Editing an antibody Fv against ribosome silencing factor

We start with an antibody Fv modelled against ribosome silencing factor from Desulfonatronovibrio. Every structure and outcome here is computed, and none has been tested by experiment.

The target: MNDKPESLKKVNIILNNKLKMLGGLLSDKKARDILLFNVSNYSSVFEGIIVATAHGNRHCRALADHLLDEIKKQNLEYLGMEGYQEGEWILLDLNEIIIHLFTEETRLFYNLEGFWTKGSKIELTETPGTNS

The starting design: VH: DVQLQESGPSLVKPSQTLSLTCSVTGDSIINDFWSWIRKFPGNRLEYMGYVMPGNYGRYNPSLKSRISITRDTSKNQYYLDLNSVTTEDTATYYCANVELDYWGQGTLVTVSA VL: DIVLTQSPATLSVTPGNSVSLSCRASQSVSNNLHWYQQKSHESPRLLIKFASALMSGIPSRFSGSGSGTDFTLSINSVETEDFGMYFCQQGKGRRITFGGGTKLEIK

The predicted pose of the binder on its target:
């Protein structure tokens, strides 16, 4: 009575681990309100989504820089980045994962995470909601 | 009910830019992401790409840098621009939301000298 | 790119009979395969997501099965309104591809 074959369970585990790893990096660099979505079973277009809040424009760019270094280190697919200069909303496109970094004001204005409310949220297992 | 309607020229000359508009009614375009798909003679479908807020487009690599998809929230419209067309771009063009559950009627565009 | 091969290209059927339409992927797509119907002079209509999940408002005579590379759309007791083109689709982001289609026509 499984809704999913074993191969789908493996693919979801791999994607979830990538999301948690990238989310953990953002938490280590003091991003706030980090949301991780796996929507691969609900969307025909999207798979992994990360949304996080930076404290300001410089912090947003710094988070993007850190992610770019890790993407290279882990040999993850990288297709591009938008919004870096302004630092109010930076989008990193990793094909299977799209990362949205916002300043708080811009995040509230767009409310982009509401688009994926049907999906499964993934909790960070090592850093539950802490930005000390 | 969400409704989508394509508009634009039905005839475009080779080397020109094909520009189409999708008008959305029944919902605001801020509530979704928006795509273009085309159907060639012989019934082959090709996904062209979609646009997110901030005008970030994700495009089919086969269209390289010829394609641009943009949106205008004040008009509740989004747009396709396809540069440097050839007769191979003759197709019926459809607008749709990103999940492909709402489609426009389609508009036939012929590229001919 | 992943190539989707649909067969047969044309399927002739008498209303009331059941049919199966095939879609084969050039490499595994897990269950990331979706089915569309396009009737003459209409837009495509999403029937089935993720190989087997029937969309709201689609008649229960439609069903989908398969995973990996081999997928089937089945129509139990074809009705006259079912004639038209059927397409499978795979992929996410900018790597979405469609099959070449199967035409379902009256025998």
């Amino acid at each position: 009575m499984n809704d999913k074959p074993e191969s789908l369970k493996k693919v979801n585990i791999i994607l979830n681990n990538k999301l948690k790893m990238l989310g953990g990096l953002l938490s280590d660099k003091k991003a706030r309100d980090i949301l991780l979505f796996n929507v691969s079973n609900y969307s025909s277009v999207f798979e992994g989504i990360i949304v996080a809040t930076a404290h300001g424009n410089r912090h947003c760019r710094a988070l993007a820089d850190h992610l770019l270094d890790e993407i290279k280190k882990q040999n993850l697919e990288y297709l591009g980045m938008e919004g870096y200069q302004e630092g109010e909303w930076i989008l990193l496109d990793l094909n299977e994962i799209i990362i949205h970094l916002f300043t708080e004001e811009t995040r509230l204005f767009y409310n982009l995470e509401g688009f994926w409310t049907k999906g499964s949220k993934i909790e960070l297992t090592e850093t539950p909601g802490t930005n000390s | 009910d969400v409704q989508l309607q394509e508009s634009g020229p039905s005839l475009v000359k080779p080397s020109q830019t094909l520009s189409l508009t999708c008008s959305v009614t029944g919902d605001s375009i801020i509530n979704d992401f928006w795509s273009w798909i085309r159907k060639f003679p012989g019934n082959r479908l090709e996904y062209m790409g979609y646009v997110m807020p901030g005008n970030y487009g994700r495009y089919n690599p086969s269209l390289k840098s010829r394609i641009s998809i943009t949106r205008d929230t004040s008009k509740n419209q989004y747009y396709l621009d396809l540069n440097s067309v050839t007769t191979e771009d003759t197709a019926t063009y459809y607008c749709a939301n990103v999940e492909l559950d709402y489609w426009g009627q389609g508009t036939l565009v012929t590229v001919s000298a | 790119d992943i190539v989707l091969t649909q067969s047969p290209a044309t399927l002739s059927v008498t209303p009331g009979n059941s049919v199966s339409l095939s879609c084969r992927a050039s490499q595994s797509v897990s269950n990331n395969l979706h089915w569309y119907q396009q009737k003459s002079h209409e837009s495509p209509r999403l029937l089935i997501k993720f190989a087997s999940a029937l969309m709201s408002g689609i008649p229960s005579r439609f069903s989908g099965s398969g995973s990996g590379t081999d997928f089937t759309l089945s129509i139990n007791s074809v009705e006259t309104e079912d004639f038209g083109m059927y397409f499978c689709q795979q992929g996410k982001g900018r790597r979405i591809t469609f099959g070449g289609g199967t035409k379902l026509e009256i025998k």

Numbering runs sequentially along each chain. Binder residues carry VH or VL, and unlabelled residues are the target's.

The Fv sits across two neighbouring surfaces. On the loop from Ser40 to Phe46, VH Val98 covers Val45 and Phe46, VH Glu99 hydrogen-bonds to Ser43 and Ser44, and VL Phe50 lies along Ser40 to Ser43. On the strands, VH Tyr56 and VH Arg58 both engage Asp93. VH Phe33 reaches Phe46, Leu112, Phe115 and Trp116. This design is the current lead as we begin.

Mutant 1. If we make VH P53G+Y56G with VL A53V+G91S, the binder is predicted to bind worse. VH Pro53 gives up Trp89, Tyr110 and Leu112, while VH Gly56 trades tyrosine's Leu91 contact and Asp93 hydrogen bond for a backbone bond to Glu82. VL Ser91 meets Ser44, VL Val53 stays clear of the target, and the pose shifts. Losing the tyrosine is a plausible cost, though we cannot isolate it.

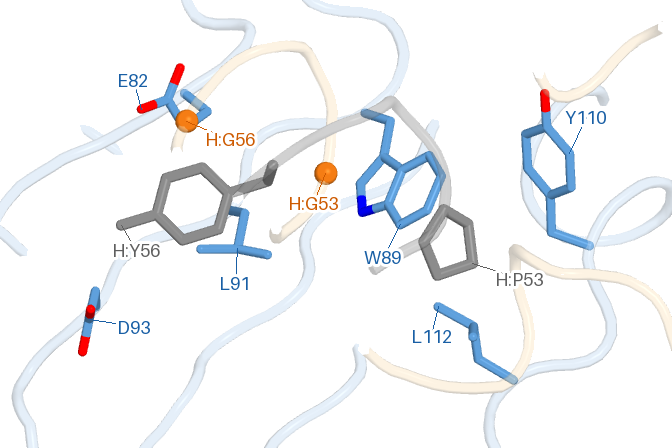
VH Y56G and P53G near Glu82, Trp89, Leu91 and Asp93, with old side chains gray, new ones orange and target residues blue. Only one of the repeated predictions is pictured each time, with dashes for its possible hydrogen bonds; some don't hold up in repeat predictions, and the text doesn't count them.

Mutant 2. Once we introduce VL F50Y, binding is expected to decrease relative to the current lead. The tyrosine hydrogen-bonds to the backbone of Ser40 and Ser43, but no longer rests against Tyr42. A hydroxyl must shed water to make such bonds, so they may not repay the lost ring contact.

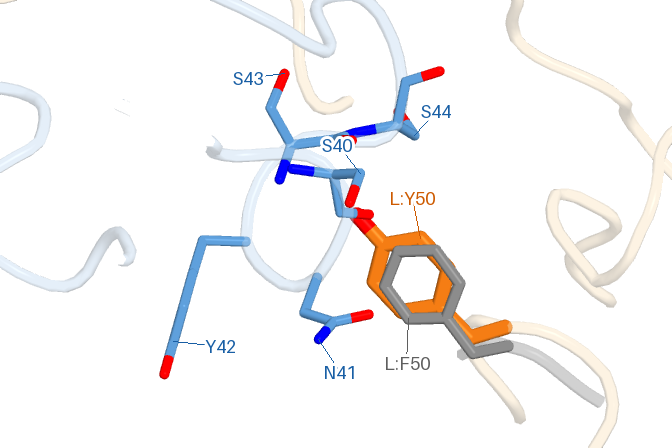
VL F50Y beside the loop from Ser40 to Ser44.

Mutant 3. Put simply, VH P53V with VL F50Q+G91F+I96L makes the modelled binder hold far less tightly. VL Gln50 replaces the ring's broad contact with a hydrogen bond to the Ser40 backbone. VL Phe91 adds bulk against Ser44 and Val45, VL Leu96 loses a faint touch on Val45, and VH Val53 leaves Tyr110 and Leu112 for Glu82 and Leu91. The pose moves, perhaps because the fit around the loop is disturbed.

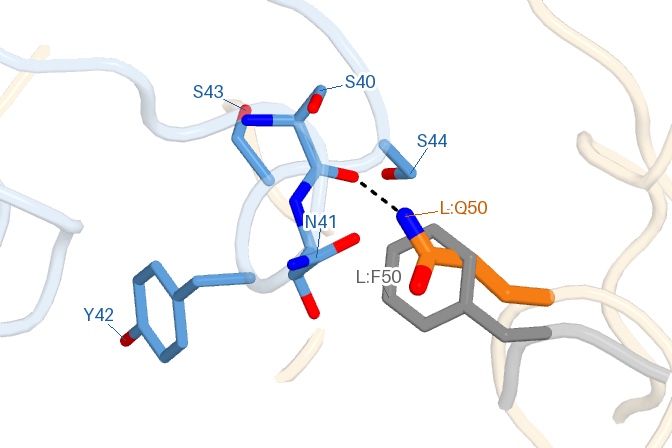
VL F50Q beside target residues Ser40 to Ser44.

Mutant 4. For VL G91S, the predicted interface binds about the same, so we keep the current lead. Glycine only grazes Ser44, whereas serine settles against Ser44 and Val45. There appears to be room for a small side chain, although filling it with serine brings no net gain.

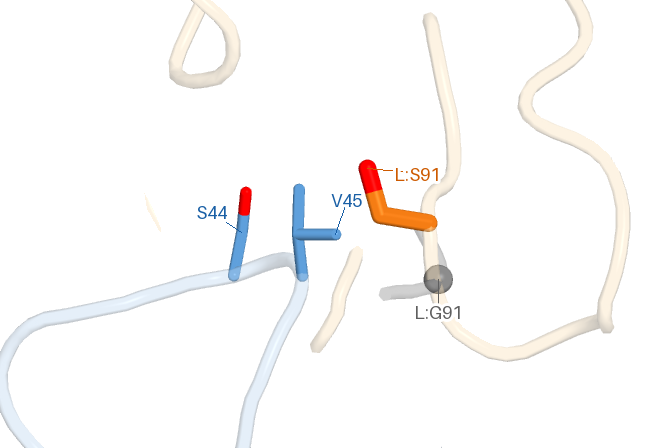
VL G91S next to Ser44 and Val45.

Mutant 5. With VH P53G+E99D, the modelled interaction is strengthened, and this becomes the current lead. VH Asp99 keeps glutamate's hydrogen bonds to Ser43 and Ser44 using a shorter, less flexible side chain. VH Gly53 surrenders proline's contacts, but VH Ile30 gains Tyr110, VH Asn31 gains Phe115 and VH Phe33 gains Ile98. Glycine may let the loops resettle, but neither edit can take the credit alone.

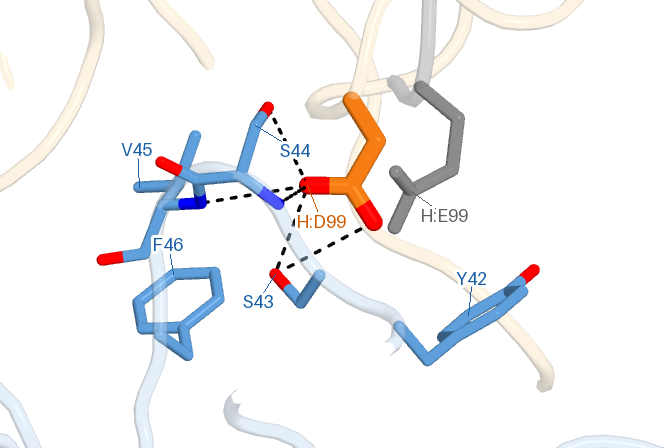
VH E99D against the loop from Tyr42 to Phe46.

Mutant 6. If we combine VH V98S with VL F50Y, the binder is predicted to bind far worse. No reliable pose emerges, so we can reason only from the old contacts. Serine is a poor substitute for valine against nonpolar Val45 and Phe46, and the VL edit has already proved unfavorable by itself.

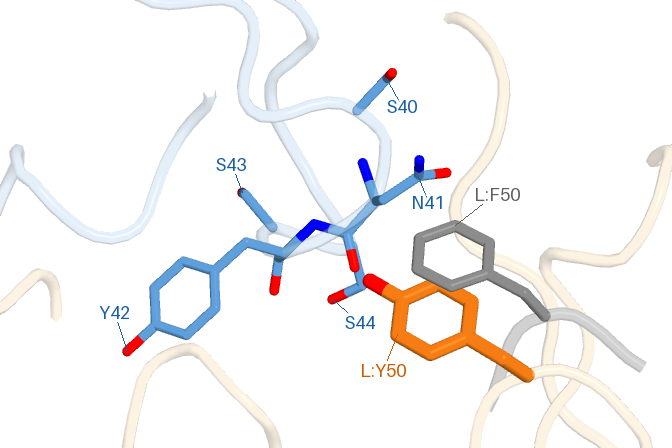
VL F50Y and the target stretch from Ser40 to Ser44.

Mutant 7. Once we make VH V98L alone, binding is expected to fall far below that of the current lead. Leucine still touches Val45 and Phe46, while VH Phe33 loses Ile98 and His100. These contacts hardly explain so large a drop. My inference is that this spot needs valine's compact shape as well as its hydrophobicity.

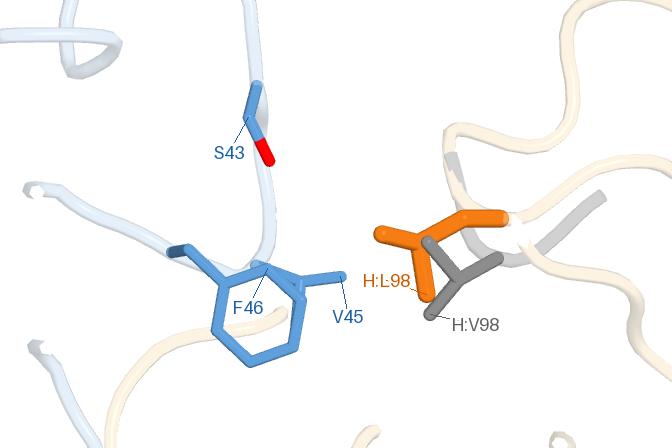
VH V98L near Ser43, Val45 and Phe46.

Mutant 8. VH F33L+Y56F+D101P with VL G91N makes the binder, by prediction, stick far less tightly, leaving no dependable pose. VH Phe56 lacks the hydroxyl that can bond to Asp93, and VH Leu33 removes the ring lying against Phe46, Ile98 and His100. VH Pro101 constrains the backbone near Tyr42, and VL Asn91 brings an amide beside Ser44 and Val45. Any of these could contribute.

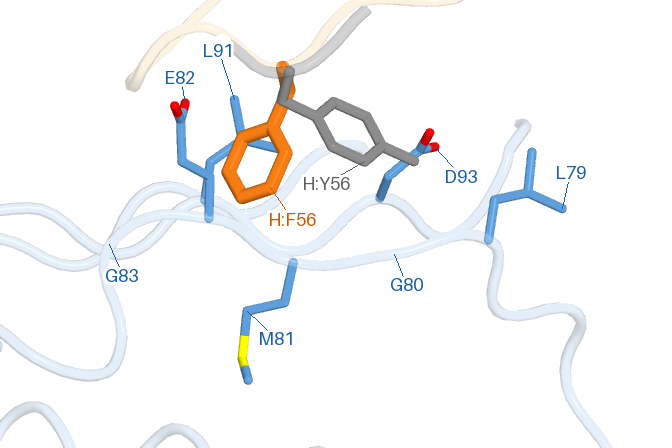
VH Y56F, laid onto the earlier design's pose, near Gly80, Glu82, Leu91 and Asp93.

Mutant 9. For VH G54L, the computed interface binds better, and we carry the edit forward. Glycine offers only a backbone hydrogen bond to Glu82. Leucine keeps that bond and reaches Trp89 and Tyr110. The gain probably comes from covering aromatic surface without sacrificing the polar contact.

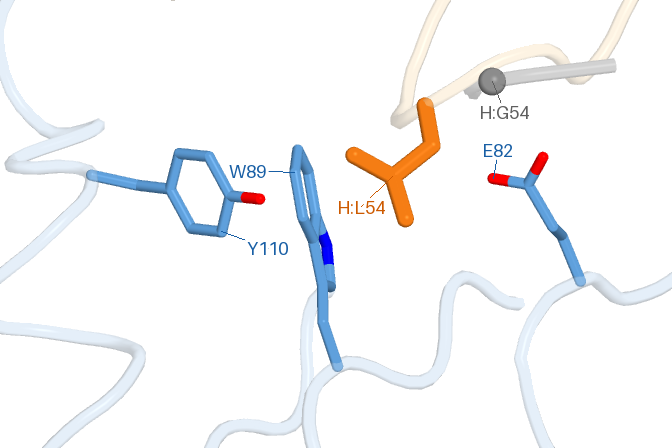
VH G54L with Glu82, Trp89 and Tyr110.

Mutant 10. In the VH F33R+Y56K mutant, the predicted interaction is greatly weakened, and the Fv cannot be placed reliably. Arginine puts a charge where a ring meets Phe46 and Phe115. Lysine might seem to suit Glu82 and Asp93, but it likely cannot replace tyrosine's broad contact with Gly80, Met81 and Leu91.

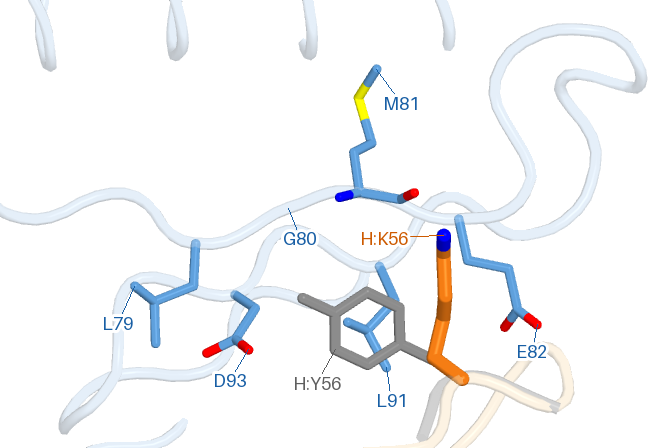
VH Y56K, laid onto the earlier design's pose, near Leu79 to Glu82, Leu91 and Asp93.

Mutant 11. If we make VH I30T+L54E+Y56G+V98N, the binder is expected to bind far worse, again without a trustworthy pose. VH Ile30 and VH Leu54, which cover Trp89 and Tyr110, turn polar, as does VH Val98, and the VH Tyr56 ring disappears. Glutamate also brings a like charge near Glu82. The combined loss of nonpolar contact is a likely cause.

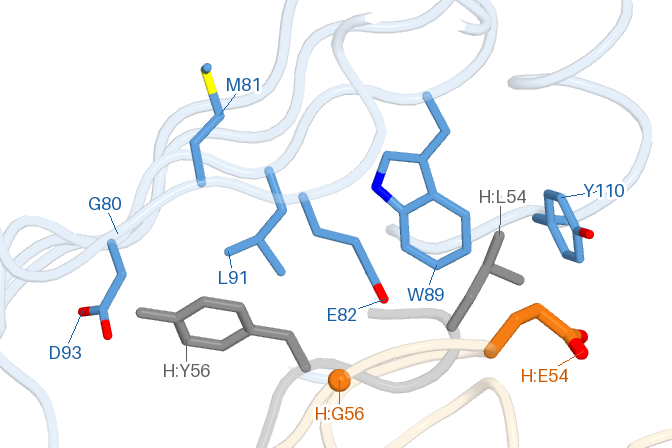
VH Y56G and L54E, laid onto the earlier design's pose, near Glu82, Trp89, Asp93 and Tyr110.

Mutant 12. Once we introduce VH I30A+G53Y+L54K+R58Y, predicted binding drops far below that of the current lead. VH Tyr53 makes extensive new contact, including hydrogen bonds to His100 and Trp116, but the pose shifts. VH Ala30 loses Trp89, Tyr110 and Leu112, VH Lys54 retains only Trp89, and VH Tyr58 forfeits arginine's Asp93 salt bridge and Asn95 hydrogen bond. One well-connected residue apparently cannot offset those losses.

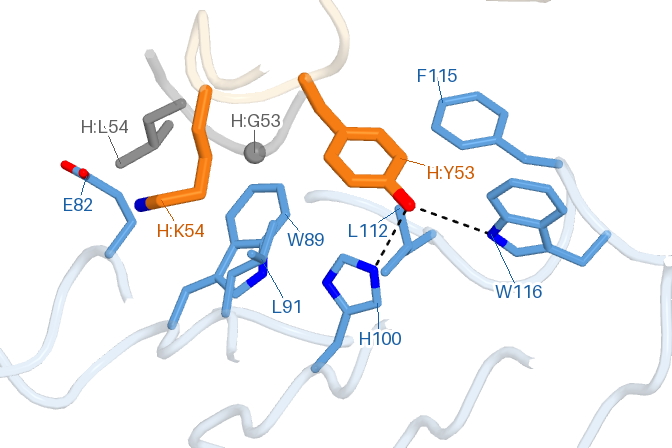
VH G53Y and L54K among Glu82, Trp89, His100, Phe115 and Trp116.

Mutant 13. Put simply, VH D101E leaves the modelled binder sticking about as before, and we do not keep it. The longer side chain reaches Tyr42 and hydrogen-bonds to it, where aspartate has no lasting contact. Meanwhile, VH Met52 loses Leu91 and Asp93, and VH Leu54 loses Tyr110. Gains and losses may simply cancel.

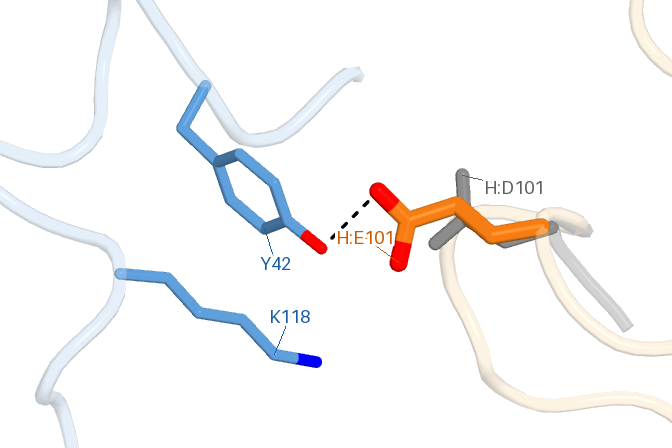
VH D101E near Tyr42 and Lys118.

Mutant 14. For VH Y56R with VL K49R, the predicted interface binds worse. VL Arg49 preserves lysine's hydrogen bond to the Tyr42 backbone, so suspicion falls on the VH edit. VH Arg56 forms a salt bridge with Asp93 but loses Met81, Leu91 and the backbone bond to Glu82. Even beside acidic residues, charge seems a poor trade for this ring.

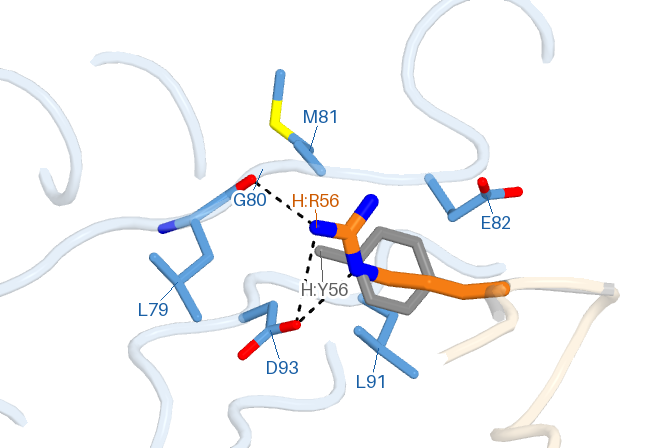
VH Y56R near Leu79 to Glu82, Leu91 and Asp93.

Mutant 15. With VH F33Y+M52L and VL M55Q+G91A, the computed interaction is strengthened, and this becomes the current lead. VH Tyr33 keeps Phe46, exchanges Phe115 for Ile49, Ile98 and Trp116, and hydrogen-bonds to His100. VH Leu52 meets Phe46 instead of methionine's Leu91, Asp93 and Ile98. VL Ala91 fits against Ser44 and Val45, while VL Gln55 stays off the target. The tyrosine is an attractive explanation, but no mutant tests it alone.

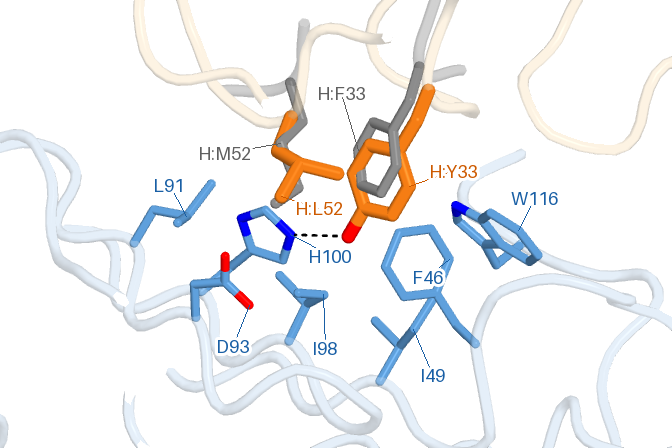
VH F33Y and M52L among Phe46, Ile49, Leu91, Ile98, His100 and Trp116.

The best design overall therefore carries VH F33Y+M52L+P53G+G54L+E99D and VL M55Q+G91A. It has a confidently modelled interface and is predicted to bind far better than the start.

The final design: VH: DVQLQESGPSLVKPSQTLSLTCSVTGDSIINDYWSWIRKFPGNRLEYMGYVLGLNYGRYNPSLKSRISITRDTSKNQYYLDLNSVTTEDTATYYCANVDLDYWGQGTLVTVSA VL: DIVLTQSPATLSVTPGNSVSLSCRASQSVSNNLHWYQQKSHESPRLLIKFASALQSGIPSRFSGSGSGTDFTLSINSVETEDFGMYFCQQAKGRRITFGGGTKLEIK

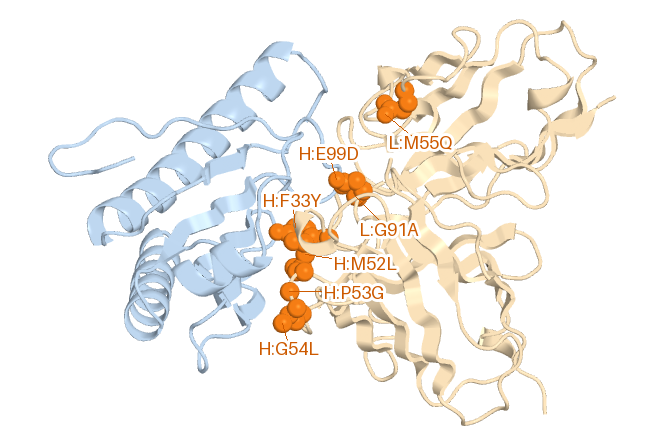
The whole final complex, with the target pale blue, the binder pale orange and side chains that differ from the start as orange spheres.

So what does this target want? On the loop from Ser40 to Phe46, the predictions favor compact valine at VH 98, a short acid at VH 99 for the serines, phenylalanine at VL 50 and a small residue at VL 91. On the strands, they favor tyrosine at VH 56, combining ring contact with an Asp93 hydrogen bond, and arginine at VH 58 to pair with the same aspartate. Around Trp89 and Tyr110, they favor hydrophobic side chains at VH 30 and 54, with glycine accepted at VH 53. At VH 33, they favor an aromatic ring against Phe46, with tyrosine also able to bond to His100.

The predictions argue against enlarging VH Val98, making it polar, adding a hydroxyl at VL 50, or trading the rings at VH 33 and 56 for charges. Much of this evidence comes from combined edits, so the firmest single-position lessons are to keep VH Val98 and VL Phe50 and to place leucine at VH 54.